A site that mixes greasy side chains with charged ones poses a double problem: a binder has to cover the nonpolar surface without stranding polar groups away from water. The target here was an antibiotic biosynthesis monooxygenase from Actinomycetota, and the binder was a nanobody. Every structure and every effect on binding was computed, a model's judgment of the interface rather than a measurement.

Target: MVPVVNLQLRKHNKSTSKRKGVVMILEIASVEIQSDKHAEFEVAIKRAVDTILVKAKGFISFELQHGIEKADRITLLIRWETLDDHMVAFRQSDQYTKWREIIEPYFASTPQVDHWNQIFTA

Starting nanobody: QVKLEESGGGLVQAGRSLRLSCAASEHTDSISFMGWFRQAPGKERESVAVIMTGSGYTSYADSVKGRFTISRDNAKKTLYLQMNSLKPEDTAVYYCAAVGSDMFDEFSWGQGTQVTVSS

Here is the predicted structure of the unmutated complex.
């Protein structure tokens, strides 16, 4: 006789808590790694992520993708809570300097960085 | 490195308006991101408003939304901050900053302009 008492409360809690006006930002950079440096790079960047990047304000997640069409190409995908967390807070920190020192030597060239808003996922 | 010079600061009564300007002296076509920052006495520097120069995408601190507007004059390569309904809490040194789109480009900063809002 009381099967429907809490349906609205559960729906309300789930839908309102997901959309509080915070928009995650995806940072993407694609770069070629020096041809004979891939194994060393992968070790170095994993350490840099684990010891530096995960501690950054607003950091959410990191992915490293290896290109299929071009063997030397990799793509960094980094999710931030806000654009300012990446472009202001991180880019002006001592953490950024250490991050750069670890990863930049492996790049064949310096990539541009783009930022993306997620439209949807499926 | 781009040189940035702020102007337009001063003493103003609460509720009034000011417009800050930031002039860039060279290499302005390489700038992809600009912003206004402020630092009040005894506090850390904070972001106030930012703009992506290509798309015009903007973002504001919650404390200034609806009162401040960032804009850029494309022809003059000048950044503006229109500050309306000023409050004593807006008292700070205001800095202009700019950076390019390459992963390791470094930020350029202006010298700052003082804004003082009296009650």
């Amino acid at each position: 006789m009381v099967p429907v008492v809490n349906l609205q409360l559960r729906k309300h809690n789930k839908s309102t808590s997901k959309r509080k006006g915070v928009v995650m930002i995806l940072e993407i950079a694609s770069v070629e790694i020096q041809s004979d440096k891939h194994a060393e790079f992968e070790v170095a960047i994993k350490r840099a992520v684990d010891t530096i990047l995960v501690k950054a304000k607003g950091f959410i997640s990191f992915e490293l993708q290896h290109g299929i069409e071009k063997a030397d190409r990799i793509t960094l995908l980094i999710r931030w809570e806000t654009l300012d967390d990446h472009m202001v807070a991180f880019r002006q920190s001592d953490q950024y300097t250490k991050w750069r020192e670890i990863i930049e030597p492996y790049f064949a060239s310096t990539p541009q960085v783009d930022h993306w808003n997620q439209i949807f996922t499926a | 490195q781009v040189k940035l010079e702020e102007s337009g600061g001063g003493l103003v009564q609460a509720g009034r308006s000011l417009r800050l300007s930031c002039a860039a002296s060279e290499h302005t076509d390489s700038i992809s991101f600009m912003g206004w920052f402020r630092q009040a006495p005894g506090k850390e520097r904070e972001s106030v408003a930012v703009i992506m120069t290509g798309s015009g995408y903007t973002s504001y601190a919650d404390s200034v939304k609806g009162r401040f507007t960032i804009s850029r004059d494309n022809a003059k390569k000048t950044l503006y901050l229109q500050m309306n309904s000023l409050k004593p809490e807006d008292t700070a040194v205001y800095y202009c900053a700019a950076v390019g789109s390459d992963m390791f480009d470094e930020f350029s900063w202006g010298q700052g302009t003082q804004v003082t809002v009296s009650s």

Numbering runs sequentially along each chain, not by an antibody scheme. Each round tested a swap in the nanobody against the incumbent, the best design so far.

Round one tried F33Y in CDR1, where the phenylalanine lay against the target's helical residues L83, M87 and V88. Predicted affinity decreased sharply. The model could not place the variant with confidence, so there were no new contacts to read. The added hydroxyl may have lacked room or a partner on this nonpolar patch.

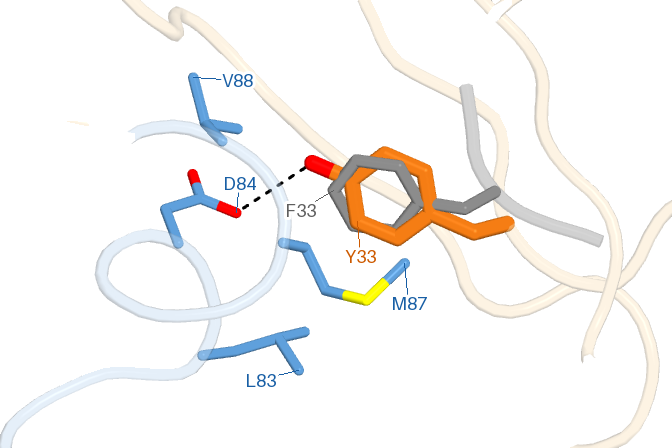
F33Y beside target L83, D84, M87 and V88, with the old side chain gray, the new one orange and target residues blue. In every panel, a dashed line is a polar contact in that particular model; only those that persist from model to model count as bonds in the text.

Round two made E106P in CDR3, replacing a glutamate that formed a salt bridge with the target's R100. The swap was predicted to be very harmful, and no reliable complex emerged. Proline removes the charge and also constrains the backbone, and either could have been responsible.

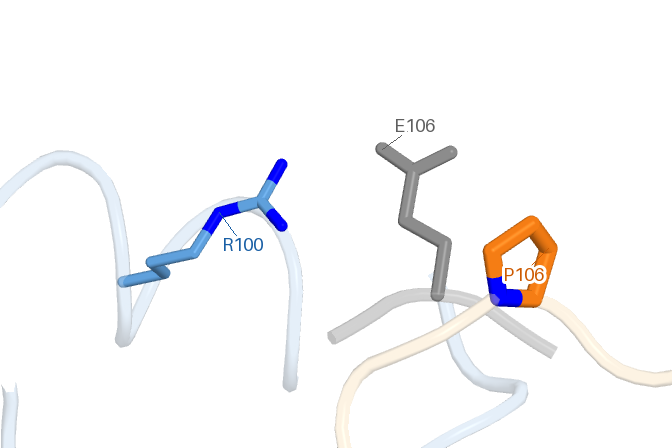
E106P with target R100.

Round three returned to the ring resting on target L83, M87 and V88, with F33H. By the model, this variant was far less likely to bind, and its placement was uncertain. Histidine and tyrosine both bring polar atoms to an aromatic side chain, suggesting that the patch preferred a purely nonpolar ring.

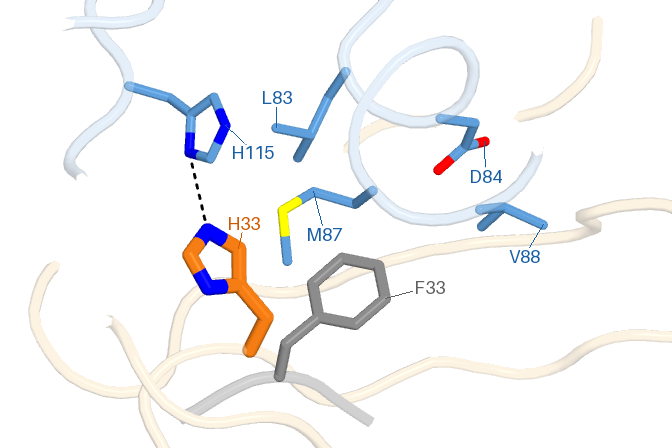
F33H among target L83, D84, M87, V88 and H115.

Round four tested D102Y in CDR3, where the aspartate only grazed target R91, T110, P111 and Q112. Predicted affinity increased, and the variant became the incumbent. The tyrosine lay against T110, P111 and Q112, while the binder's F104 gained contact with T110 and lost a backbone hydrogen bond to R100. A broad ring probably covered this target loop better than a small carboxylate could, and aromatic rings often stack well on proline.

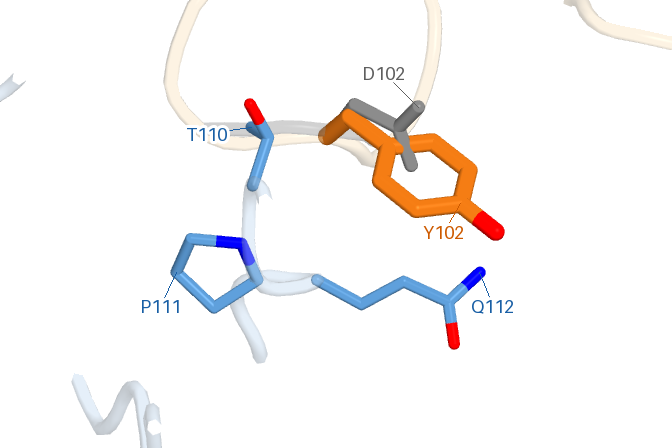
D102Y with target T110, P111 and Q112.

In round five, V50L lengthened a CDR2 valine that scarcely reached target D84 and V88. The swap was predicted to be harmless but brought no clear gain, so the incumbent stayed. Leucine pressed against both residues and the binder's S59 gained a hydrogen bond to D84, but its F33 lost contact with V88. These changes may have canceled out.

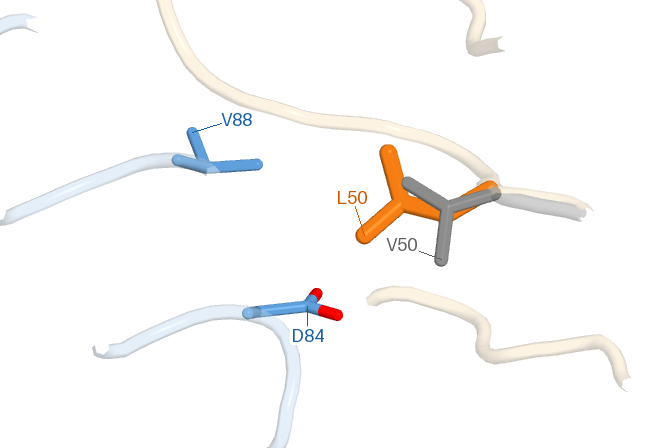
V50L with target D84 and V88.

Round six made F104Y in CDR3, where the ring nestled among target Y96, R100, I103, E104, F107 and T110. Predicted affinity fell steeply, and the model found no trustworthy binding arrangement. A closely fitted pocket might explain why one extra hydroxyl mattered so much.

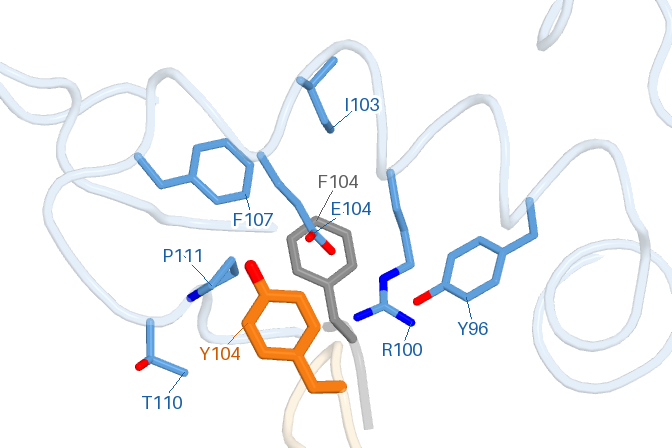
F104Y among target Y96, R100, I103, E104 and F107.

Round seven tried V99D, at a CDR3 valine that just brushed target M87 and R91. The model judged this variant much less likely to bind and could not dock it convincingly. Such slight contacts did not explain the loss, though the valine may have supported the loop from a spot too sheltered for a charge.

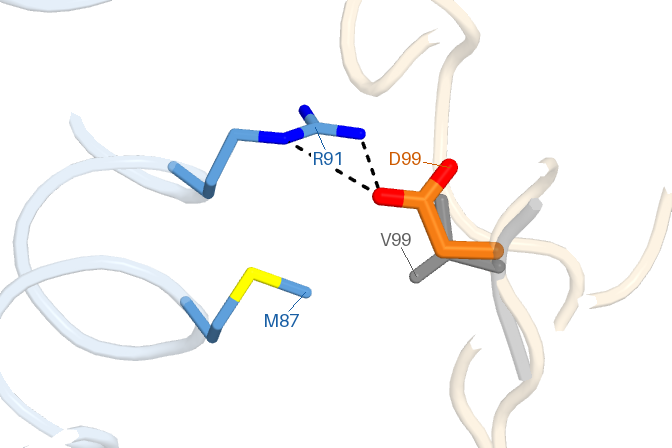
V99D with target M87 and R91.

Round eight introduced D105E, at a CDR3 residue that made a backbone hydrogen bond with target R91. This was predicted to be helpful, and it joined Y102 in the incumbent. Glutamate kept the same bond. Elsewhere, the binder's S59 gained a hydrogen bond to D84, and its F104 recovered the backbone bond to R100 while leaving T110. The binder's M103 lost a backbone bond to R91. With no new contact from the glutamate itself, the benefit may have come from a subtle reseating of the loop.

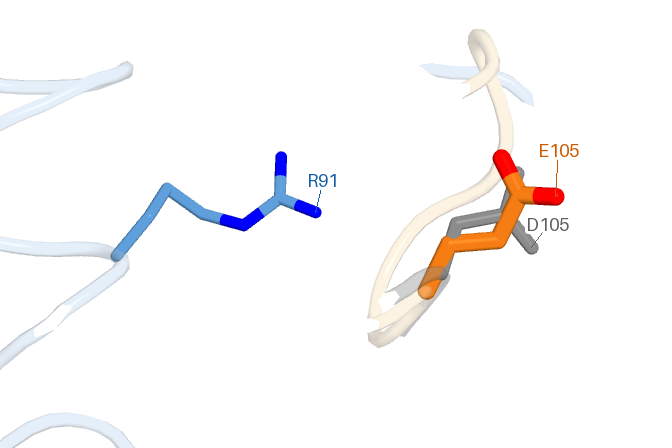
D105E with target R91.

Round nine repeated V99D on the updated incumbent, where the valine still lay at the fringe of target M87 and R91. Predicted affinity again decreased greatly, with no dependable structure. Whatever disfavored aspartate here had evidently survived the change at position 105.

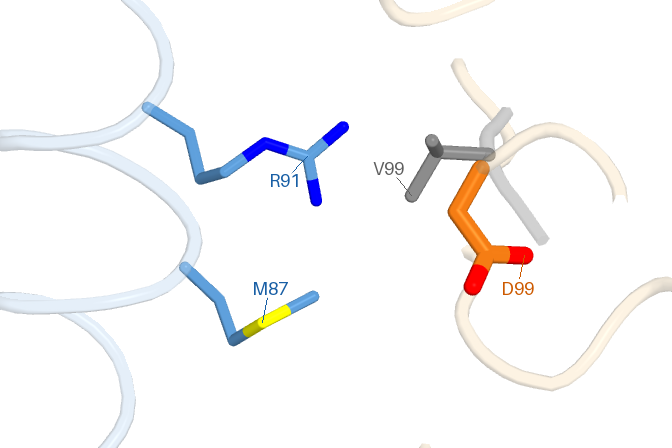
V99D with target M87 and R91.

Round ten tested F104R. The phenylalanine now packed against target Y96, R100, I103, E104 and F107, with backbone hydrogen bonds to Y96 and R100. By the model, binding became far less likely, and the complex was left unresolved. Arginine might have paired with the target's E104, but a flexible, charged chain was probably a poor substitute for the ring.

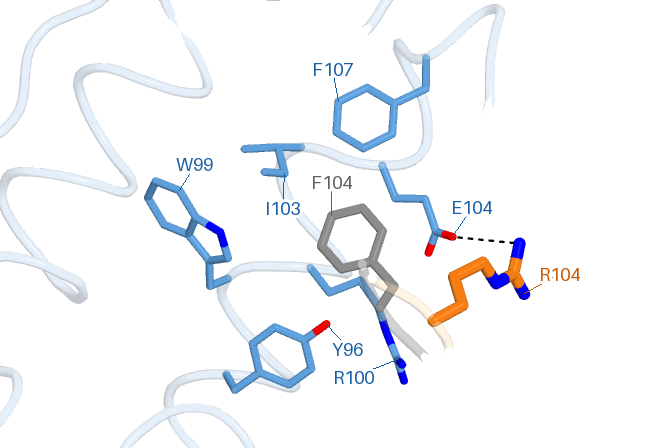
F104R among target Y96, W99, R100, I103, E104 and F107.

Round eleven put F104L into the same pocket, between the target's Y96 and F107. It was predicted to be severely harmful, and the nanobody had no well-defined placement. Since leucine is nonpolar too, greasiness alone was apparently insufficient.

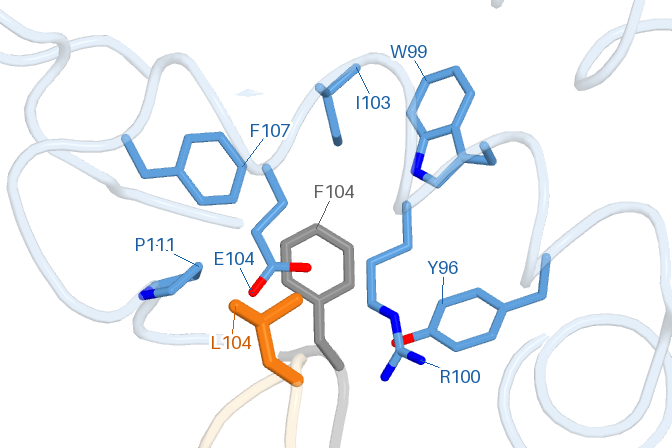
F104L among target Y96, W99, R100, I103, E104 and F107.

Round twelve exchanged that ring, with the same target neighbors, for a flexible thioether through F104M. Predicted affinity dropped a long way, again without a credible complex. Taken together, the tyrosine, arginine, leucine and methionine variants suggested that the pocket selected for phenylalanine's particular size and flat, nonpolar shape.

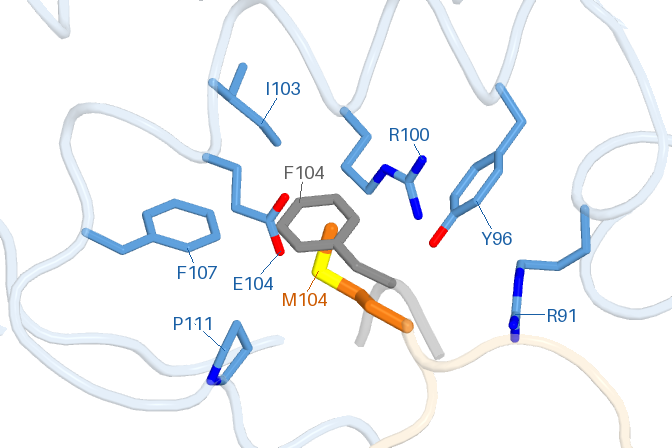
F104M among target Y96, R100, I103, E104 and F107.

Round thirteen made V50T, at the valine lightly touching target D84 and V88. The variant was more likely to bind, by the model, and became the incumbent. Threonine packed against D84 and hydrogen-bonded to it, while the binder's S59 lost its own bond to D84 and framework F37 gained contact with target Q92. Threonine is about the size of valine, so a hydroxyl facing the carboxylate probably supplied what leucine's extra bulk had not.

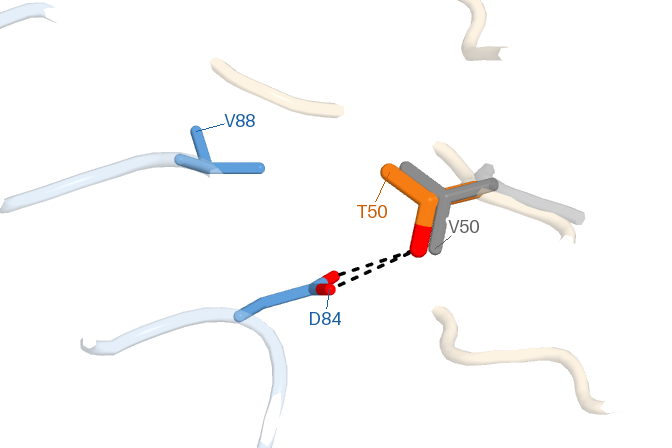
V50T with target D84 and V88.

Round fourteen tried F107Y in the binder's CDR3, where the ring leaned on target Q92. Predicted affinity was essentially unchanged, and the incumbent was kept. Tyrosine retained that contact and added a hydrogen bond to the backbone of target M87. The bond may only have repaid the cost of taking the hydroxyl out of water.

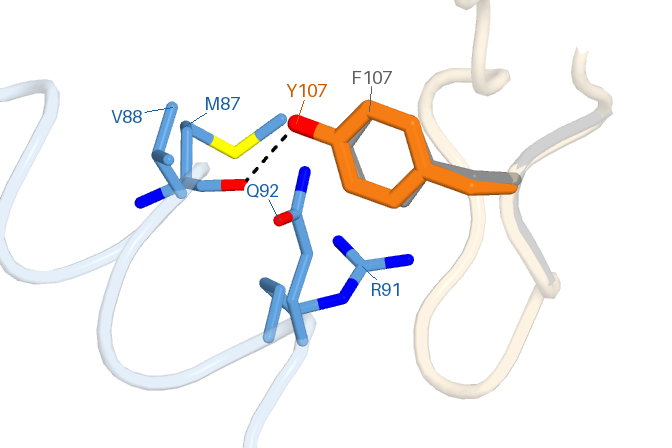
F107Y with target M87, V88, R91 and Q92.

Round fifteen made the reversion Y102D, removing the ring that covered target T110, P111 and Q112. Predicted affinity decreased markedly. Aspartate still touched T110 and hydrogen-bonded to Q112, but no longer packed on P111. The binder's M103 gained a backbone hydrogen bond to Y96, and its F37 lost Q92. As in round four, broad coverage of this loop seemed to be worth more than a small polar side chain.

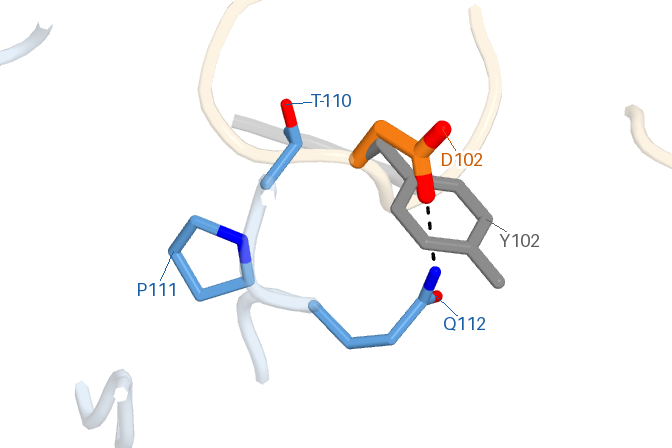
Y102D with target T110, P111 and Q112.

The best design overall was therefore the incumbent from round thirteen, carrying V50T, D102Y and D105E. Its interface was confidently modelled, and its predicted affinity was far higher than that of the starting nanobody.

Final nanobody: QVKLEESGGGLVQAGRSLRLSCAASEHTDSISFMGWFRQAPGKERESVATIMTGSGYTSYADSVKGRFTISRDNAKKTLYLQMNSLKPEDTAVYYCAAVGSYMFEEFSWGQGTQVTVSS

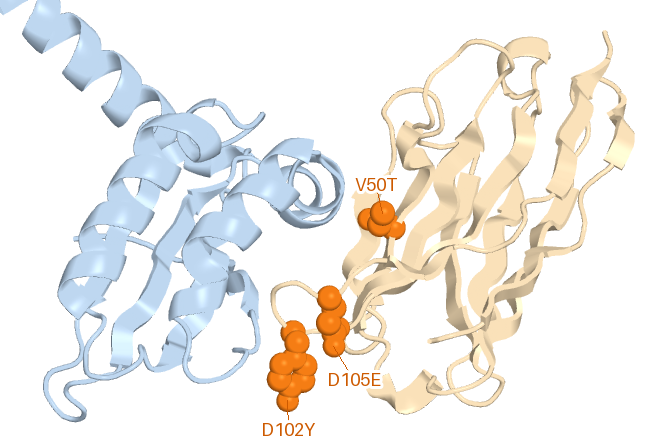
The whole final complex, with the target pale blue, the binder pale orange and the side chains that differ from the start as orange spheres.

Against this target, the predictions favored phenylalanine at binder position 104, in the pocket by the target's I103 and F107, and at position 33, against M87 and V88. They also favored tyrosine at 102 over the target's T110 to Q112 loop, a small hydrogen-bond donor at 50 facing D84, and glutamate over aspartate at 105. Binder position 107 accepted either phenylalanine or tyrosine. Untested but persistent contacts came from the binder's M52 and Y57 on target L83, and from the backbone bonds of its S101 and M103 to target V113 and P111. The changes to avoid, by the model, were polar rings at 33, any of the tested replacements at 104, aspartate at 99 or 102, and proline in place of the E106 that paired with the target's R100.